The nanobody in this study covers a patch of loops, strands and short helical segments on a peptidyl-prolyl cis-trans isomerase from Mucilaginibacter, a surface where aromatic and aliphatic side chains lie alongside polar groups. All structures and binding outcomes here are computer predictions, not measurements.

The target sequence: MYYQVVKPGTGAAATINSTVTVNYRGKLLNGPPFDSANGYSSPLAALVRGWQIGVPHIKAGGNIVLFVPSALGYGGASLGPIPPNSVLIFDIDLTGVK

The starting nanobody: QVQLVESGGGLVQAGGSLRLSCAASGSVSRIQAEGWYRQAPGKERELVAAIIFFNGDTYYADSVKGRFTISRDNAKNTVYLQMNSLKPEDTAVYYCAARLKPRPNLYWGQGTQVTVSS

Computed backbone of the complex, before any changes:
Amino acid sequence: MYYQVVKPGTGAAATINSTVTVNYRGKLLNGPPFDSANGYSSPLAALVRGWQIGVPHIKAGGNIVLFVPSALGYGGASLGPIPPNSVLIFDIDLTGVK
Amino acid sequence: QVQLVESGGGLVQAGGSLRLSCAASGSVSRIQAEGWYRQAPGKERELVAAIIFFNGDTYYADSVKGRFTISRDNAKNTVYLQMNSLKPEDTAVYYCAARLKPRPNLYWGQGTQVTVSS
């Protein structure tokens, strides 16, 4: 998995045990957006594996871009991937950590 | 976060048709994919058909291609499985499943029995 820290943030550090609040957009590598949300909050451990690996590289107030291979996204999930063998790009603003 | 309720199962003769329905409630705006699995006695649960919500792409198991059609009615938050030319081999419990973004795990319905008599 590849990532780019756009802003490191200055607030609380995210860990696998954190509940995170994010604004994010997801798109296919060469394709359309497939997902977005503002103010989405969840335990990090409940989210796709690529987020679990990537989000701890920033603190609250930070922004990270993740290039998530299929195996770390929805490729291991039932109902099939989006699309098979495709890299997913997530642009994530970490707005809160608990 | 979602509840999935299947209906439309039953007993049907070979060559017949059934339509299964999966009504979703709860966090329905987060659903990114929905589909149908089936499990016959003594067999593993297998994916039958899926629909990806953002672009409408559909996927089918080879064993049902040309006979089954998955479709979606967004106004009713309901996904359908039209099953035509049914065979005894299609006898199984059929489960609706949904994937909610950005989580990888599935939410499951309780299942509906489909029995195809020869």
């Amino acid at each position: 998995m590849y990532y780019q820290v756009v802003k490191p943030g200055t607030g609380a550090a995210a860990t696998i045990n954190s509940t995170v609040t994010v604004n994010y957009r997801g798109k296919l590598l060469n394709g359309p957006p497939f997902d977005s949300a503002n103010g989405y909050s969840s335990p990090l451990a409940a989210l796709v594996r690529g987020w679990q690996i990537g989000v701890p590289h920033i603190k609250a107030g930070g922004n990270i871009v993740l290039f998530v291979p299929s195996a770390l996204g929805y490729g291991g999930a039932s109902l099939g991937p989006i699309p098979p063998n495709s890299v997913l790009i997530f642009d994530i603003d970490l707005t809160g950590v608990k | 976060q979602v509840q999935l309720v299947e209906s439309g199962g039953g007993l049907v003769q070979a060559g017949g048709s059934l339509r299964l329905s999966c009504a979703a409630s709860g966090s329905v705006s987060r659903i990114q994919a929905e589909g149908w699995y089936r499990q016959a006695p003594g067999k593993e649960r297998e994916l039958v058909a899926a629909i990806i919500f953002f672009n409408g792409d559909t996927y089918y198991a080879d064993s049902v291609k040309g006979r089954f059609t998955i479709s979606r009615d967004n106004a009713k938050n309901t996904v359908y499985l039209q099953m035509n030319s049914l065979k005894p081999e299609d006898t199984a419990v059929y489960y609706c499943a949904a994937r909610l973004k950005p989580r990888p795990n599935l939410y499951w319905g309780q299942g509906t029995q489909v029995t195809v008599s020869s």

Residues are numbered sequentially along each chain, not by an antibody scheme. Each round alters the working design, the best one so far, and is compared with it.

## Round 1: Gly35

What does aspartate do in place of the binder's Gly35? The predicted effect is strongly negative. This CDR1 glycine only grazes the target's Leu79, and the variant has no reliable pose. A carboxylate beside a leucine probably costs both space and hydration.

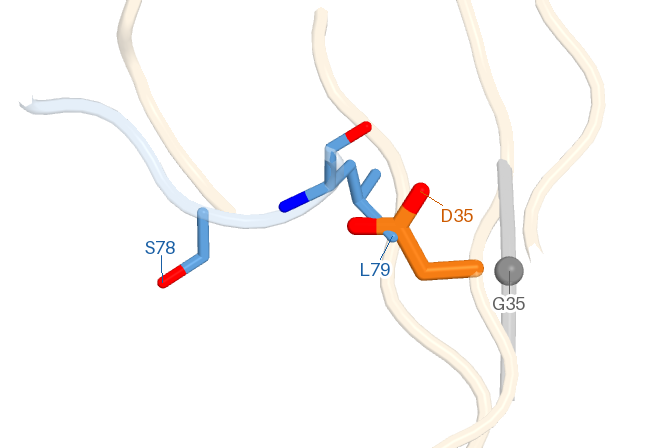
Aspartate in place of Gly35, overlaid on the earlier pose near target Ser78 and Leu79, with the old side chain gray, the new one orange and target residues blue. Only one of the repeated predictions is pictured each time, with dashes for its possible hydrogen bonds; a bond that most other predictions lack is treated as absent in the text.

## Round 2: Arg99 and Arg103

How does CDR3 respond to histidine in place of Arg99 and lysine in place of Arg103? The result is a large predicted loss. Arg99 packs against the target's Tyr74 and hydrogen-bonds to the backbone of Ser78 and Gly80, while Arg103 bonds to Ser42 and touches Ala46. The shorter replacements may not reach those partners, but the model cannot place the variant confidently, and either could be responsible.

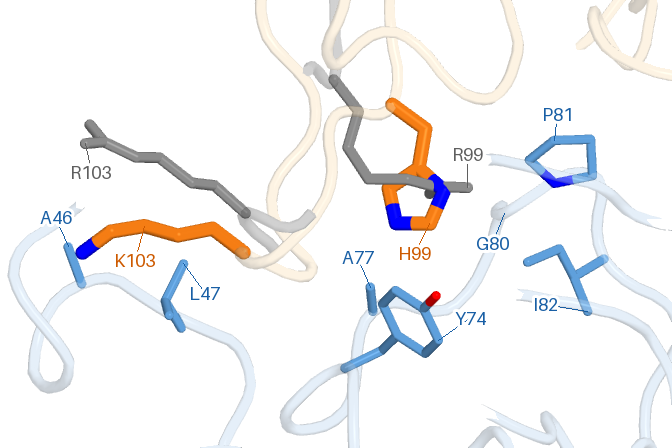
Histidine at 99 and lysine at 103, with target Ala46, Leu47, Tyr74 and Gly80.

## Round 3: Gly35

What about valine in place of the binder's Gly35? It is computed to be highly unfavorable, with no dependable pose. Valine would suit the target's Leu79 chemically, so its sharing aspartate's fate suggests a lack of room, or a backbone that needs glycine.

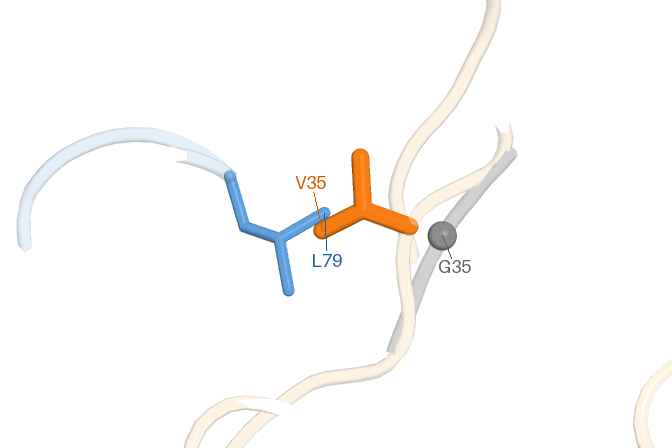
Valine in place of Gly35, overlaid on the earlier pose beside target Leu79.

## Round 4: Gln32 and Pro104

What follows from methionine in place of Gln32 and tryptophan in place of Pro104? The pair is predicted to be strongly deleterious. Gln32, in CDR1, packs and hydrogen-bonds with the target's Tyr74, and Pro104, in CDR3, rests on the target's Leu47 and Val48. Losing the amide and exchanging a rigid ring for a bulky one could each matter; the uncertain pose cannot separate them.

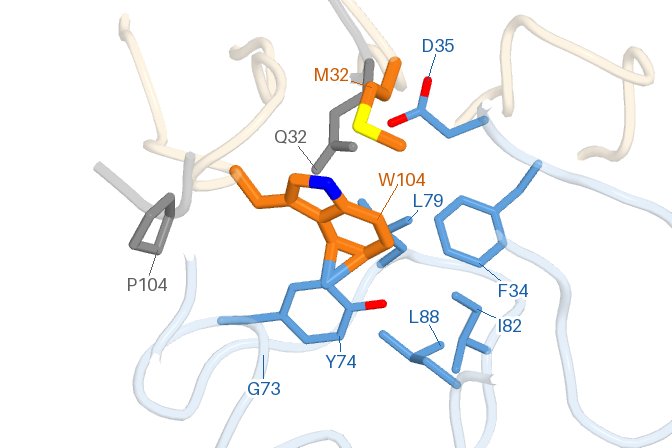
Methionine at 32 and tryptophan at 104, with target Phe34, Asp35, Tyr74 and Leu79.

## Round 5: Gln32 and Arg99

And methionine in place of Gln32 with valine in place of Arg99? This brings a large predicted loss. Both original binder residues lean on the target's Tyr74, and neither new side chain can repeat their hydrogen bonds. That is a plausible cause, though no trustworthy pose emerges to support it.

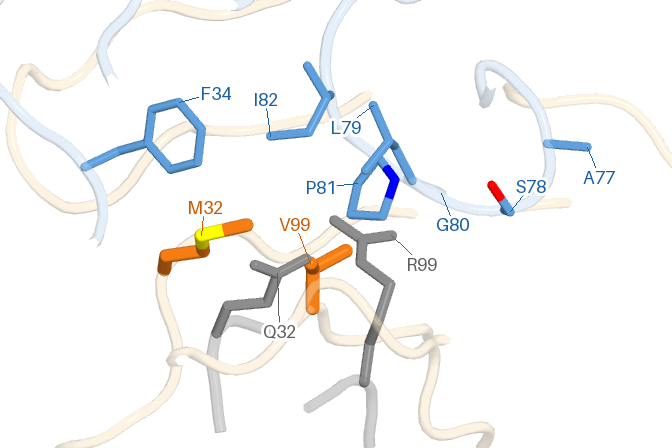
Methionine at 32 and valine at 99, with target Phe34, Ser78, Leu79 and Gly80.

## Round 6: Arg30 and Arg99

What happens with tyrosine in place of Arg30 and proline in place of Arg99? The predicted effect is sharply negative. Arg30, in CDR1, forms a salt bridge with the target's Asp35 and hydrogen-bonds to Tyr24 and the Ser36 backbone. The variant, which docks without confidence, gives up that charge along with Arg99's reach, and proline may also distort CDR3.

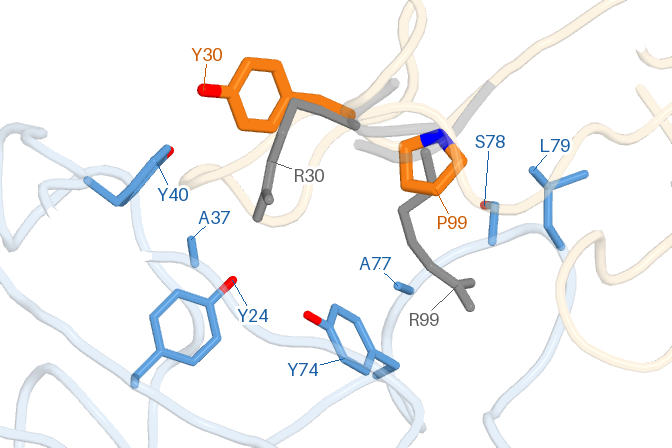
Tyrosine at 30 and proline at 99, overlaid on the earlier pose near target Tyr24, Tyr40, Tyr74 and Ser78.

## Round 7: Ala97

How does methionine fare in place of the binder's Ala97? It is computed to be very unfavorable and leaves no credible pose. Ala97, at the base of CDR3, just brushes the target's Leu79. As with the binder's Gly35, a small residue here may be what leaves room for that leucine.

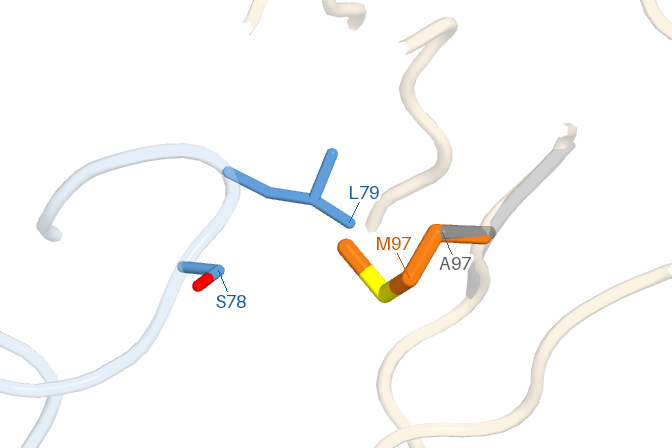
Methionine in place of Ala97, overlaid on the earlier pose near target Ser78 and Leu79.

## Round 8: Lys101 and Arg103

What comes of arginine in place of Lys101 and lysine in place of Arg103? There is a clear predicted loss, milder than the earlier ones. In CDR3, Lys101 packs against the target's Asp35 and forms a salt bridge with it, while Arg103 meets Ser42 and Ala46. Both charges survive, so side-chain shape may matter, but the pose is too uncertain to say where.

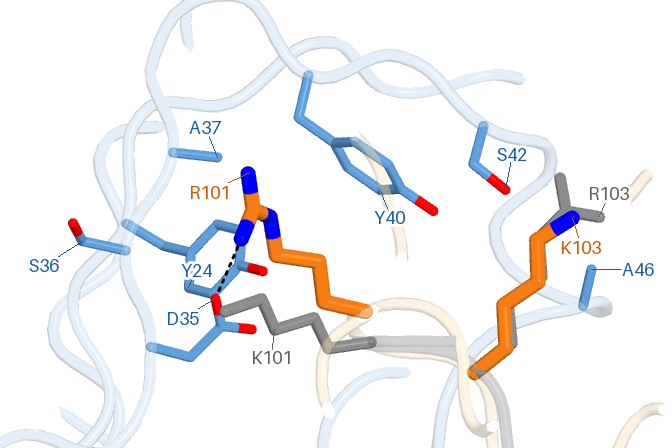
Arginine at 101 and lysine at 103, with target Asp35, Tyr40, Ser42 and Ala46.

## Round 9: Pro102 and Pro104

How does CDR3 take tyrosine in place of Pro102 and threonine in place of Pro104? The combination is predicted to be severely deleterious. Pro102 sits in a pocket lined by the target's Tyr24, Tyr40, Leu47 and Trp51, and its backbone bonds to that of Val48. Tyrosine may overfill the pocket, or removing both prolines may loosen the loop. No firm pose settles the question.

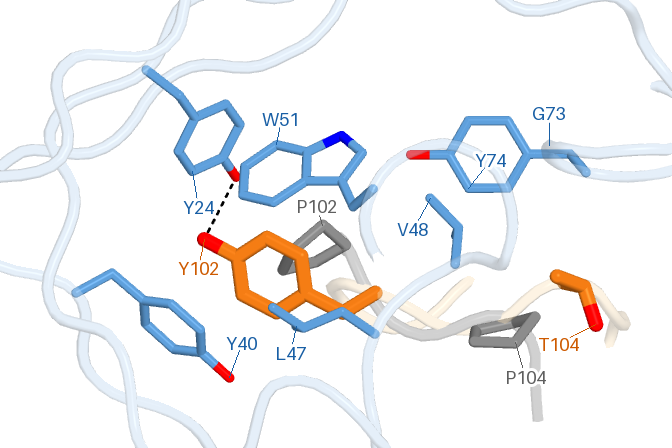
Tyrosine at 102 and threonine at 104, with target Tyr24, Tyr40, Leu47, Val48 and Trp51.

## Round 10: Pro102

What does valine do in place of the binder's Pro102? It gives a large predicted gain. Valine keeps the packing on the target's Tyr24, Leu47 and Trp51 and the backbone bond to Val48, while trading contact with Tyr40 for packing on Val48. Its backbone also hydrogen-bonds to Tyr74. Proline lacks a backbone NH, so supplying one while staying compact and nonpolar may explain the gain.

CDR1 shifts too. The binder's Arg30 leaves the target's Tyr24, Asp35 and Ser36 for Tyr40 and the Ser41 backbone, and the binder's Gln32 now touches Asp35. Val102 joins the working design.

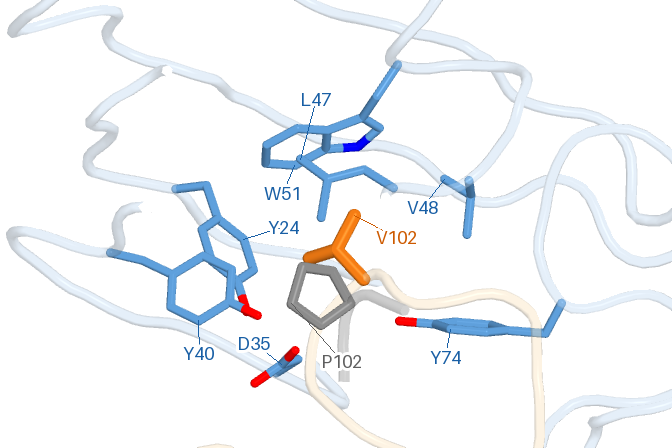
Valine in place of Pro102, with target Tyr24, Leu47, Val48, Trp51 and Tyr74.

## Round 11: Lys101 and Val102

What about asparagine in place of Lys101 and tryptophan in place of Val102? The predicted effect is strongly negative, and the pose becomes unreliable. The binder's Lys101 pairs with the target's Asp35 and hydrogen-bonds with Ser36 and Tyr40. Asparagine cannot make the salt bridge, and tryptophan may be too large for the pocket; either could account for the loss.

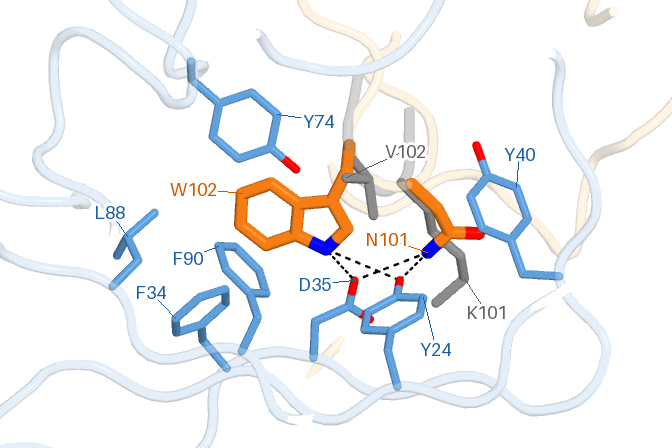
Asparagine at 101 and tryptophan at 102, with target Tyr24, Asp35, Tyr40 and Phe90.

## Round 12: Ile52 and Val102

What follows from leucine in place of both Ile52 and Val102? The pair is computed to be clearly favorable. In CDR2, Leu52 keeps isoleucine's contact with the target's Pro81 and adds Phe34. Leu102 retains the backbone hydrogen bonds and gives up packing on the target's Val48, but reaches Tyr40 and Phe90, apparently filling the pocket more deeply.

The framework's Tyr37 meanwhile exchanges packing on the target's Leu79 for a bond to the Ser78 backbone. Both leucines are carried forward, and their contributions cannot be separated.

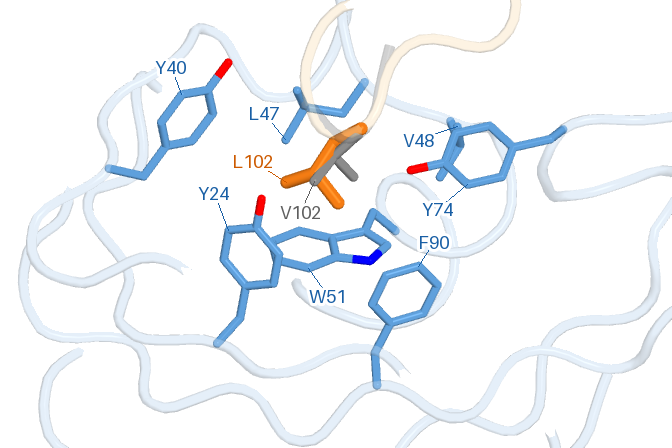
Leucine in place of Val102, with target Tyr24, Tyr40, Trp51 and Phe90.

## Round 13: Leu52

How does phenylalanine fare in place of the binder's Leu52? It produces a large predicted loss, although the ring touches the same target residues, Phe34 and Pro81. Nearby, the binder's Gln32 swaps a hydrogen bond to the Phe34 backbone for bonds to Asp35 and Tyr74, and its Phe54 loses the target's Ser36. Crowding is possible, but the contacts do not explain so large a drop.

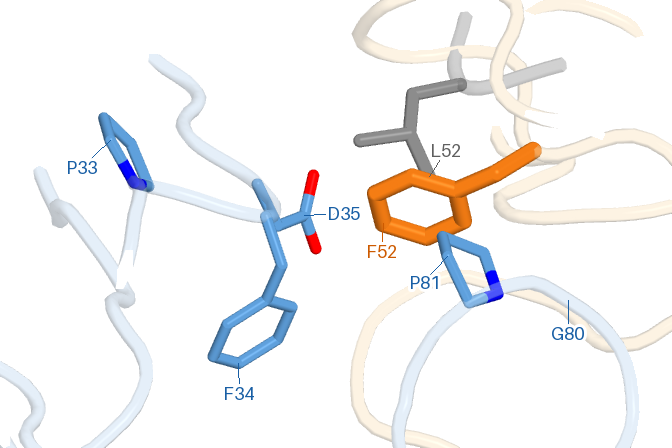
Phenylalanine in place of Leu52, with target Pro33, Phe34 and Pro81.

## Round 14: Arg99 and Leu102

What happens with valine in place of Arg99 and asparagine in place of Leu102? They are predicted to be highly deleterious, with no convincing pose. The binder's Arg99 now lies against the target's Tyr74 and Leu79 and bonds to the Ala77 backbone. Valine shortens that reach, while asparagine brings a polar amide to a largely aromatic pocket. Both are plausible liabilities.

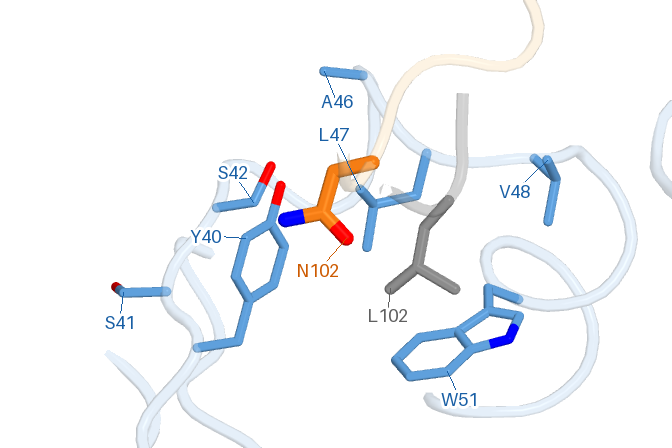
Asparagine in place of Leu102, overlaid on the earlier pose near target Tyr40, Leu47, Val48 and Trp51.

## Round 15: Gln32 and Ala33

How does CDR1 respond to leucine in place of Gln32 and isoleucine in place of Ala33? The predicted effect is plainly positive. Gln32 touched the target's Asp35 and bonded to the Phe34 backbone; leucine instead packs against Phe34, Asp35 and Tyr74. Isoleucine keeps alanine's contact with the target's Leu79 and extends to Ile82.

The added nonpolar packing seems to outweigh what is lost, including the binder's Arg30 bond to Tyr40, its Tyr37 bond to Ser78 and its Phe54 contact with Ser36. Both substitutions enter the working design, with the credit shared.

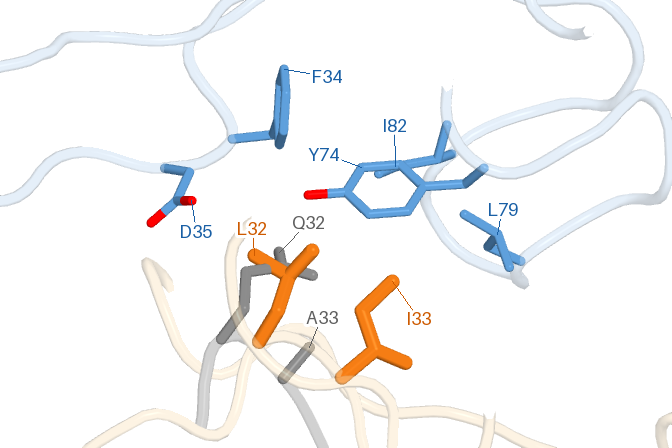
Leucine at 32 and isoleucine at 33, with target Phe34, Asp35, Tyr74, Leu79 and Ile82.

## Round 16: Tyr59 and Arg99

What comes of leucine in place of Tyr59 and valine in place of Arg99? The outcome is computed to be very unfavorable. Tyr59, in CDR2, lies against the target's Gly80 and Pro81, a natural partner for a flat ring, and Arg99 rests on Tyr74. Smaller side chains may weaken either contact, though the variant cannot be placed reliably.

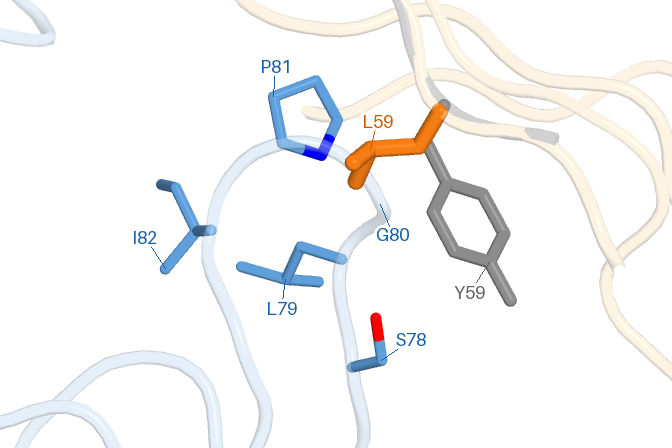
Leucine in place of Tyr59, overlaid on the earlier pose near target Leu79, Gly80 and Pro81.

## Round 17: Leu32 and Tyr59

And phenylalanine in place of Leu32 with serine in place of Tyr59? The predicted loss is large, and the pose is in doubt. A ring at binder position 32 may crowd the target's Phe34 and Tyr74, while serine offers little surface to Gly80 and Pro81. Neither effect is isolated.

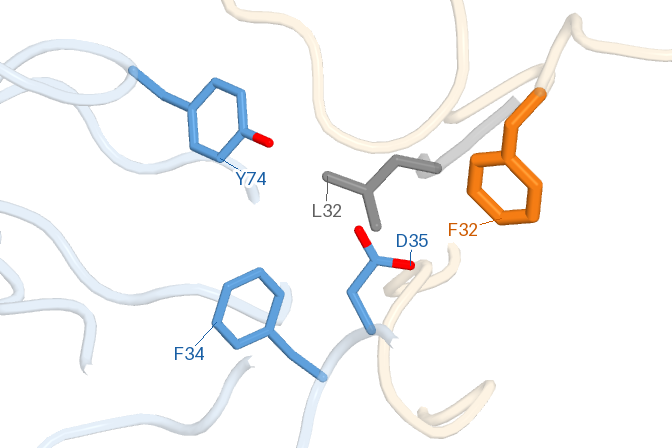
Phenylalanine in place of Leu32, overlaid on the earlier pose near target Phe34, Asp35 and Tyr74.

## Round 18: Phe54 and Arg103

What about asparagine in place of Phe54 and isoleucine in place of Arg103? Together they are predicted to be neutral. In CDR2, asparagine keeps contact with the target's Phe34 and Asp35 but loses Pro33, and isoleucine touches Ala46 as arginine did. The binder's Arg99 picks up Leu79, and its Lys101 packs against Tyr40. These positions may be tolerant, or the effects may cancel. The working design is unchanged.

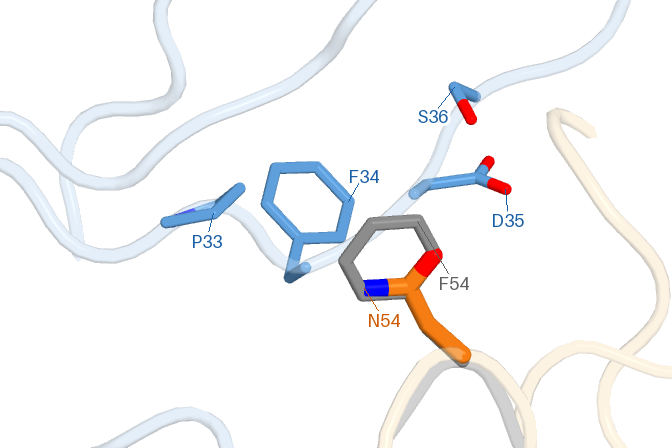
Asparagine in place of Phe54, with target Pro33, Phe34, Asp35 and Ser36.

## The resulting design

The best design is the one from round 15, carrying Leu32, Ile33, Leu52 and Leu102. It has a confidently modelled interface and a large predicted gain over the start.

Its sequence: QVQLVESGGGLVQAGGSLRLSCAASGSVSRILIEGWYRQAPGKERELVAAILFFNGDTYYADSVKGRFTISRDNAKNTVYLQMNSLKPEDTAVYYCAARLKLRPNLYWGQGTQVTVSS

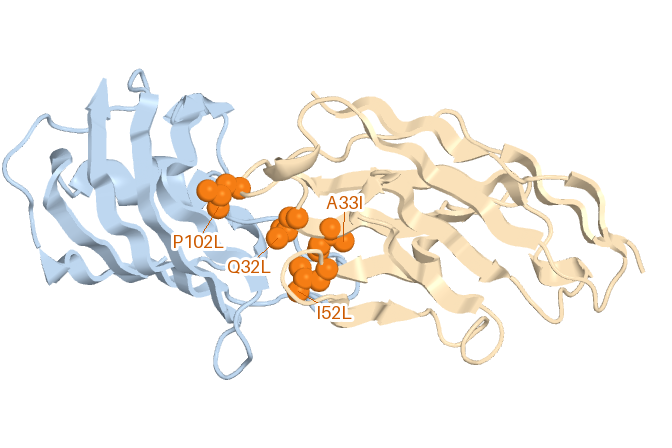
The final complex, with the target pale blue, the binder pale orange and side chains that differ from the start as orange spheres.

## What this target wants

The predictions favor a medium-sized aliphatic side chain at binder position 102, seated among the target's Tyr24, Tyr40, Trp51 and Phe90, with its backbone bonded to Val48 and Tyr74. Around it, they favor leucine at 32 against the target's Phe34 and Tyr74, isoleucine at 33 against Leu79 and Ile82, and leucine at 52 against Phe34 and Pro81, though these three arrived in paired substitutions.

They also favor keeping the binder's Lys101 opposite Asp35, Arg99 along Tyr74 and Tyr59 over Gly80 and Pro81. Every variant altering these brings a predicted loss, but always with a second substitution present. Binder positions 54 and 103 look more permissive, at least when changed together.

The clearest things to avoid, according to the model, are larger side chains at the binder's Gly35 and Ala97, beside the target's Leu79, and phenylalanine at 52. Aromatic rings at 32 or 102 and a polar residue at 102 are also suspect, on the weaker evidence of paired changes.